# Redesigning a nanobody against acylphosphatase

The target is acylphosphatase from a Berkelbacteria bacterium.

Target sequence: MNEQVKAVELTVTGNVTGVGFRQWAQREATRLGVGGWVRNNVDQTVSMEVEGPPEQVATFIELVRRGPEPEMVEDVRESDTEAHGYSAFSIE

Starting nanobody, numbered sequentially: QVQLVESGGGLVQAGGSLRLSCAASGITLSGLLTAWYRQDPGKQRALVARIIGDSNIYYDDSVKGRFTISRDNAKNTVHLQMNSLKPEDTAVYYCNAIRFRDLADYWGQGTQVTVSS

The predicted pose of the binder on its target:
């Protein structure tokens, strides 16, 4: 059986800049064994790319939708992308 | 009802070894992410090591080469072999498990590890 890799771009809206959100996302991505990156955008949204086994990626996305605290995350926009072979999850 | 119970902590001199065990009941560990965390005095719990499936293993840089995580599916236990212990390894160690599909985090009560210089 071939292992599948799922890769997704996320744009996160809410109270997510200047509050430790990127650091939280990196810790959860490291725990879940998914690769990619996270960064703040100038419009105060947060962009991510996440890739890995489908169930691990799906779990990570659900954690992001919940956020580290209630009501911190308002919306998460997802779009599929191609895997890039990230070896870790970095803050950019 | 799910229960994780840690054992194997204690007092050890620097350079020594300990083996932590986490026995699970009410849930089968072989399909889960299982992990060891530690909580240093005055800090948040930090990930030490985790294992997914048979071979997807992560170690924090501070423990690489000294600690080994493993899972015994027959006994439904996860272990942390800790070698070359240092005083900075002193902490309460927690067993953790998560099921990918439902995000339920399960935690043990913790076991104290104290490494004397």
């Amino acid at each position: 059986m071939n292992e599948q890799v799922k890769a997704v771009e996320l744009t996160v809206t809410g109270n997510v800049t200047g509050v430790g959100f990127r650091q939280w996302a990196q810790r959860e991505a490291t725990r879940l064994g998914v690769g990619g990156w996270v960064r703040n955008n100038v419009d105060q949204t947060v962009s991510m790319e996440v890739e890995g086994p489908p169930e691990q990626v799906a779990t990570f996305i659900e954690l992001v939708r919940r956020g580290p605290e209630p009501e911190m995350v308002e919306d998460v926009r997802e779009s599929d992308t191609e895997a890039h072979g990230y070896s870790a999850f970095s803050i950019e | 009802q799910v229960q994780l119970v840690e054992s194997g902590g204690g007092l050890v001199q620097a350079g020594g070894s300990l083996r932590l065990s986490c026995a699970a009941s009410g849930i089968t560990l072989s399909g889960l992410l299982t992990a060891w965390y530690r909580q240093d005095p005055g800090k948040q719990r930090a990930l030490v090591a985790r294992i997914i499936g048979d071979s997807n293993i992560y170690y924090d840089d501070s423990v690489k080469g000294r600690f080994t995580i493993s899972r015994d599916n027959a006994k439904n236990t996860v272990h942390l072999q800790m070698n070359s212990l240092k005083p900075e390894d002193t902490a309460v160690y927690y067993c953790n498990a998560i099921r990918f599909r439902d995000l339920a985090d399960y935690w043990g009560q913790g076991t104290q590890v104290t490494v004397s210089s």

All structures and effects on binding here are computed by a model, not measured.

## CDR3 and its neighboring loops

The first mutant is F100M+L103Q. In the starting nanobody, our initial reference, F100 rests against target L32, Q56 and T59, and L103 against target T59, E62, L63 and R66. Predicted affinity falls sharply, and no reliable binding pose emerges. Losing an aromatic ring while adding a polar amide probably weakens hydrophobic packing.

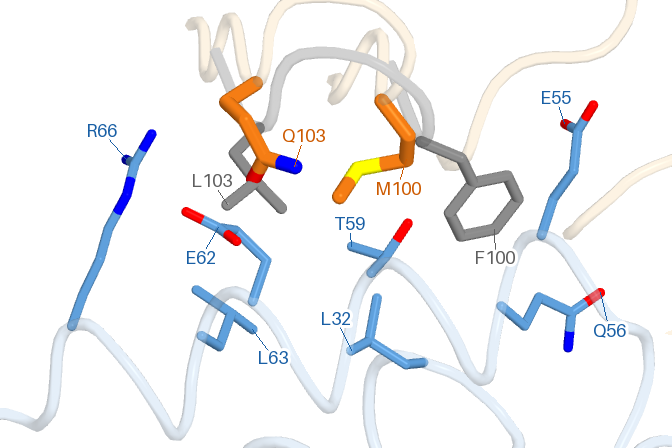
F100M+L103Q is overlaid on the reference pose, with old side chains gray, new ones orange and target residues, including L32, T59 and L63, blue. Throughout, dashed lines are the polar contacts of just the one model drawn; a bond that most other predictions lack is treated as absent in the text.

N56T+Y58G+L103S alters L103 along with two CDR2 residues: N56, which grazes target Q56, and Y58, which lies against target T30. The modelled interface deteriorates greatly, leaving the pose uncertain. Glycine and serine may offer too little surface for packing.

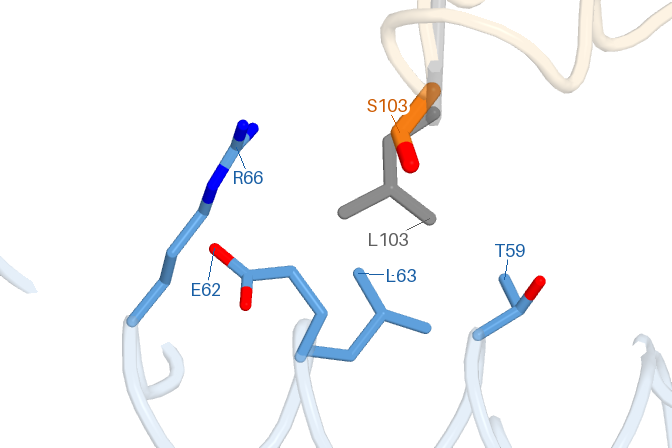
L103S is overlaid on the reference pose beside target T59, E62, L63 and R66.

T28I+R101K changes T28 in CDR1, which has no lasting target contact, and R101 in CDR3, which brushes target E55. The pair is expected to hurt. Both new residues behave like the old ones, so the contacts do not explain the loss.

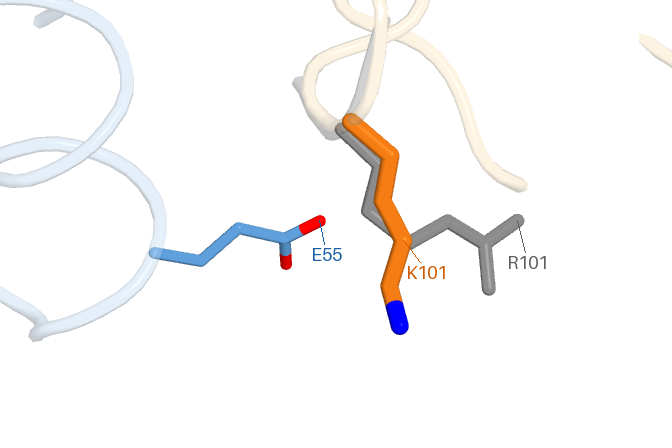
R101K is shown with target E55.

## Around target T30 and R31

R50G+N56A+D105S replaces N56 and two charged binder residues. R50 in CDR2 hydrogen-bonds to the backbone of target T30 and R31, while D105 in CDR3 forms a salt bridge with that same arginine. Predicted affinity falls steeply, with no dependable pose. Loss of these polar links is a plausible cause.

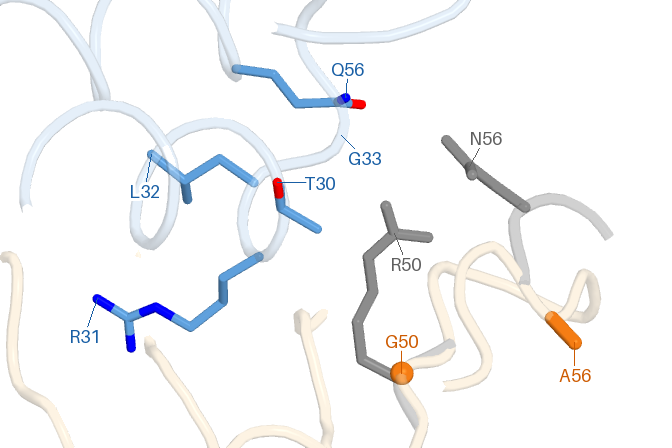
R50G+N56A is overlaid on the reference pose near target T30, R31 and Q56.

R50L+I52Q changes R50 together with nearby I52, which lightly touches target R31, L32, G33 and Q56. This is expected to hurt badly, and the nanobody cannot be placed with confidence. A leucine side chain cannot donate hydrogen bonds, which may account for the result, although Q52 could contribute.

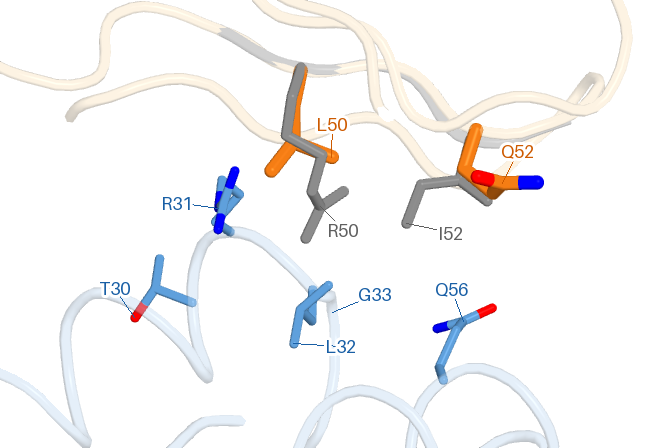
R50L+I52Q is overlaid on the reference pose beside target T30 through G33 and Q56.

## Packing against the target helices

L33T+F100L+L103F combines changes to the CDR3 residues that lie on target T59 with one in CDR1, where L33 contacts target R31 and L32. The modelled interface deteriorates severely. L100 meets target E55 and Q56 and makes a backbone hydrogen bond to T59, while F103 lies against target R31, T59 and L63. However, T33 only skims target R31, and framework L47 loses its contact there. These losses may outweigh the new contacts.

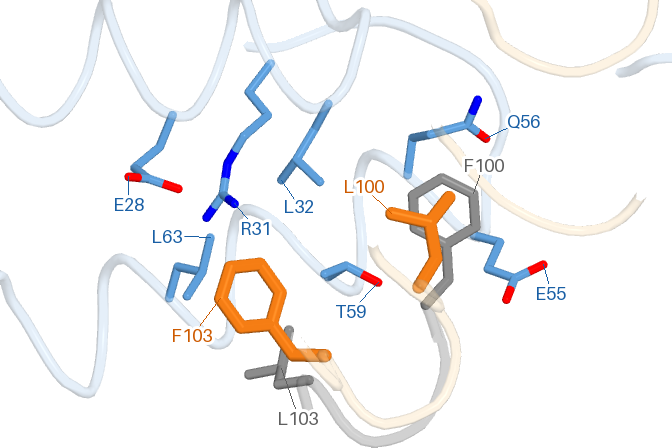
F100L+L103F is shown with target R31, E55, Q56, T59 and L63.

L33F+L103I keeps hydrophobic side chains where the two leucines touch target L32 and L63, respectively. Predicted affinity falls far below that of the reference, and no clear pose results. Shape therefore seems to matter at one or both positions.

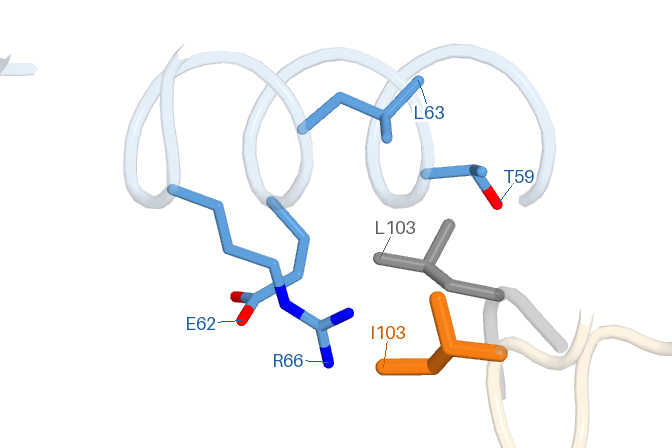
L103I is overlaid on the reference pose near target T59, E62, L63 and R66.

I98F+R99D+R101D lies wholly within CDR3. I98 grazes target R31, R101 grazes target E55, and R99 has no stable partner. The modelled interface improves, and this mutant becomes the reference. F98 now presses against target R31, T59 and L63, although F100 loses target Q56. Neither aspartate makes a persistent contact. The larger ring may fill unused space, but its effect cannot be separated from the charge reversals.

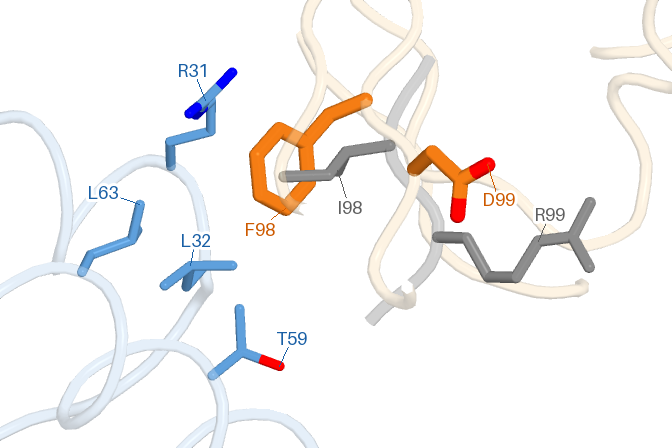
I98F+R99D is shown with target R31, L32, T59 and L63.

## Contacts with target T30, R31 and L63

Y58A+L103D replaces the tyrosine on target T30 and the leucine that now touches target E62, L63 and R66. It is expected to hurt greatly, and its pose is unresolved. Both substitutions remove packing surface, and the aspartate might also be repelled by target E62.

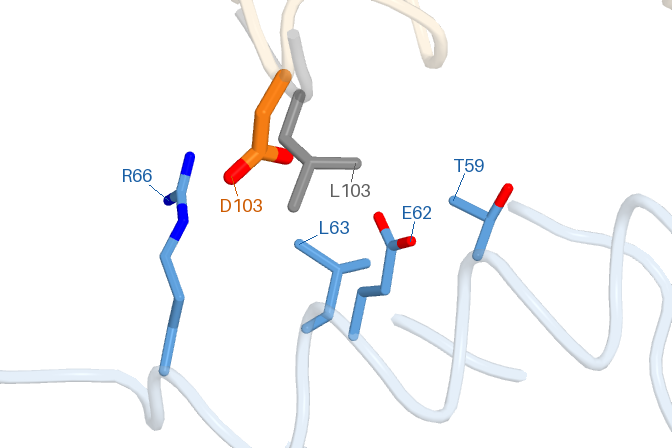
L103D is overlaid on the reference pose beside target E62, L63 and R66.

L33I+Y58W+D105T alters L33 on target R31 and L32, Y58 on target T30, and the D105 salt bridge. Predicted affinity falls markedly, without a trustworthy pose. Threonine lacks the charge to pair with target R31, and the other two side chains may fit poorly.

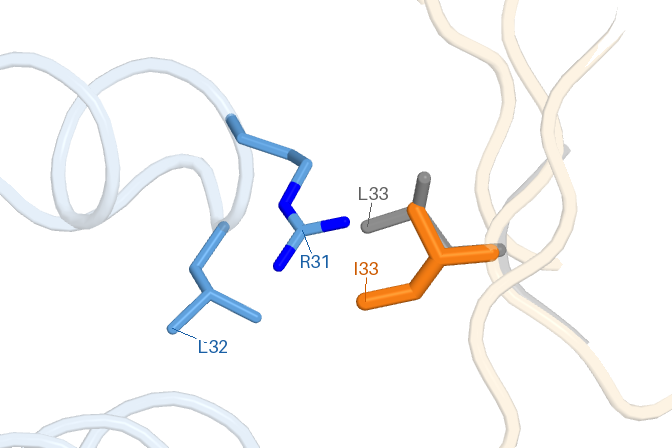
L33I is overlaid on the reference pose next to target R31 and L32.

Y58S+L103W shrinks the side chain on target T30 and enlarges the one on target E62, L63 and R66. The modelled interface deteriorates substantially, and no pose is well supported. Serine may be too small for its site, tryptophan too bulky, or both.

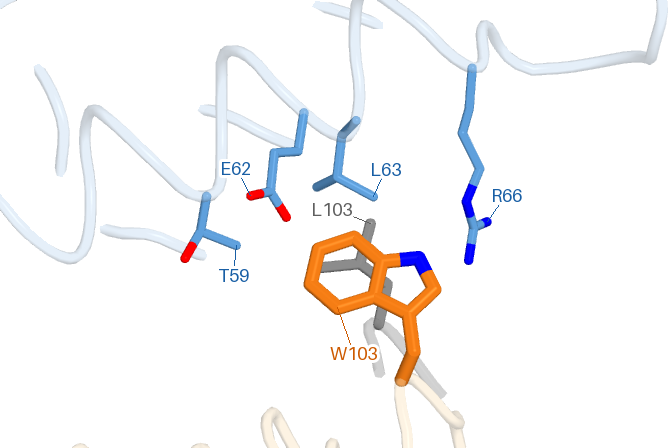
L103W is overlaid on the reference pose near target T59, E62, L63 and R66.

R50G+N96R+D105M changes three neighbors of target R31: R50 bonds to its backbone and lies against it, N96 in CDR3 brushes it, and D105 pairs with its charge. A large fall in predicted affinity follows, with no convincing pose. The mutant removes polar links and adds a positive charge that could repel the target arginine.

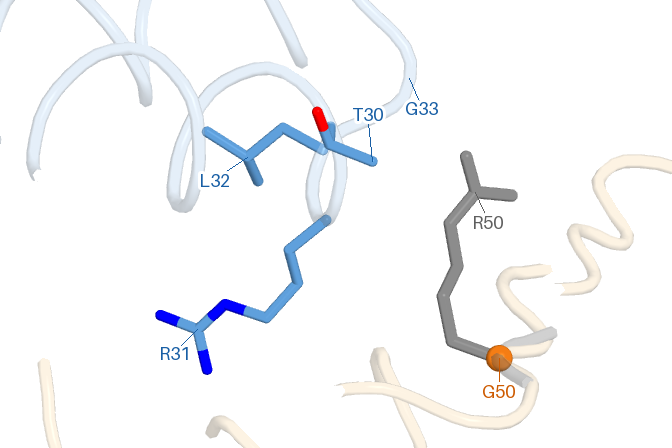
R50G is overlaid on the reference pose beside target T30 through G33.

## Along CDR3 and across to CDR1

D99R+D101K makes two CDR3 positions positive again; neither aspartate has a steady target partner. Predicted affinity rises, and the mutant becomes the reference. R99 and K101 also lack lasting contacts, but elsewhere binder Y37, L47 and F98 gain packing against target R31, T30 and L32, respectively. The benefit may be indirect, through a shift in how the nanobody sits. It also suggests that the earlier gain did not require the aspartates.

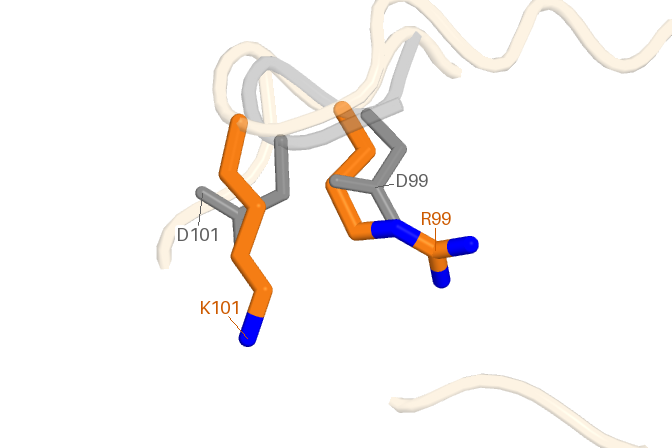
D99R+D101K is shown, with no target residue near enough to draw.

F98L+F100L exchanges two rings for smaller aliphatic side chains. F98 contacts target R31, L32, T59 and L63, and F100 contacts target L32, E55, Q56 and T59. The pair is expected to help and is carried into the reference. L98 only skims target R31 and L32, while L100 rests on target E55 and T59 and adds a backbone hydrogen bond to the latter. Reduced packing does not explain a gain, but the smaller residues may let the loop settle and form that bond. The same bond appears in L33T+F100L+L103F, so it is no guarantee of improvement.

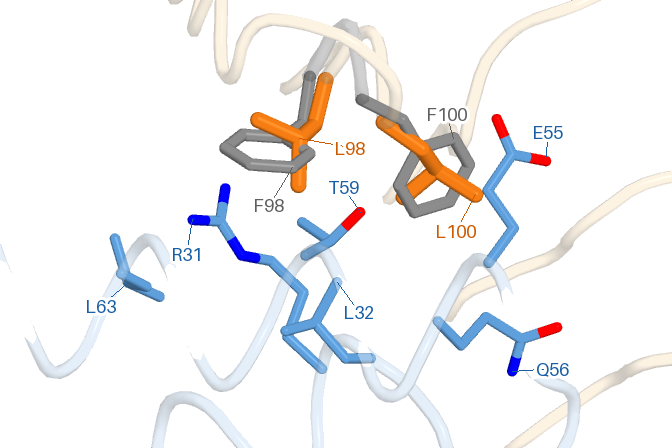
F98L+F100L is shown with target R31, L32, E55, Q56, T59 and L63.

L33I+K101S changes the leucine on target R31 and L32 and a lysine that now grazes target E55. The modelled interface deteriorates sharply. S101 keeps its glancing contact, whereas I33 retains target L32 but loses R31. Branching next to the backbone, shared by isoleucine and the earlier threonine, may suit position 33 poorly, though the lost charge at 101 could also matter.

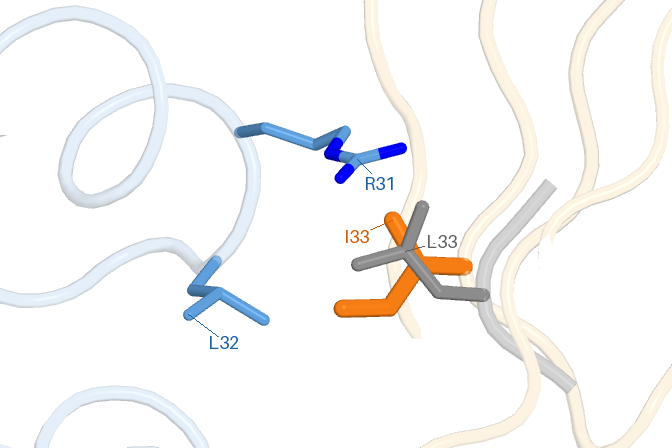
L33I is shown with target R31 and L32.

L103Y+D105W puts aromatic rings in place of the leucine on target T59, E62, L63 and R66 and the aspartate paired with target R31. Predicted affinity falls a long way, and the pose becomes unreliable. Crowding and the missing salt bridge are likely contributors.

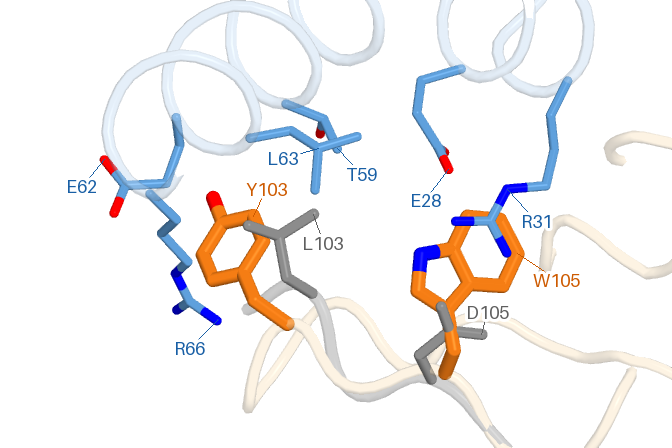
L103Y+D105W is overlaid on the reference pose near target R31, T59, E62, L63 and R66.

## The whole interface

The best design is the reference produced by F98L+F100L. It differs from the start by I98L+F100L+R101K, with much higher predicted affinity and a confidently modelled interface.

Final sequence: QVQLVESGGGLVQAGGSLRLSCAASGITLSGLLTAWYRQDPGKQRALVARIIGDSNIYYDDSVKGRFTISRDNAKNTVHLQMNSLKPEDTAVYYCNALRLKDLADYWGQGTQVTVSS

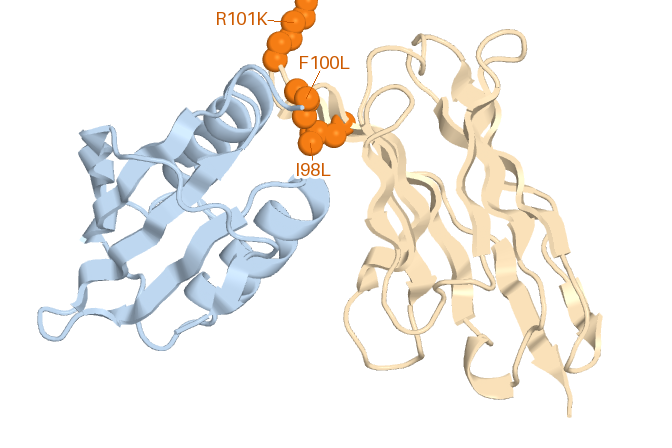
The final complex shows the target in pale blue and the binder in pale orange, with the I98L+F100L+R101K side chains as orange spheres.

The predictions favor a binder that surrounds target R31. Binder D105 supplies a negative charge, R50 donates hydrogen bonds to the target backbone at T30 and R31, and L33, Y37, L47 and Y58 provide aliphatic and aromatic packing along target T30 to L32. In the best design, binder N96 and Q44 also hydrogen-bond to target R31 and R27, respectively, and binder I52 rests on target Q56.

Around target T59 and L63, the predictions favor moderately sized hydrophobic side chains: leucine at binder position 103, and a pair of leucines over phenylalanines at 98 and 100. At 99 and 101, arginine and lysine together fare better than aspartates, despite little direct contact.

The changes to avoid are those that remove the charged groups of binder R50 or D105, or reshape L33, Y58 or L103, even conservatively. Every mutant involving these positions is expected to hurt greatly, although each carries several substitutions, so the cost of any single one remains an inference.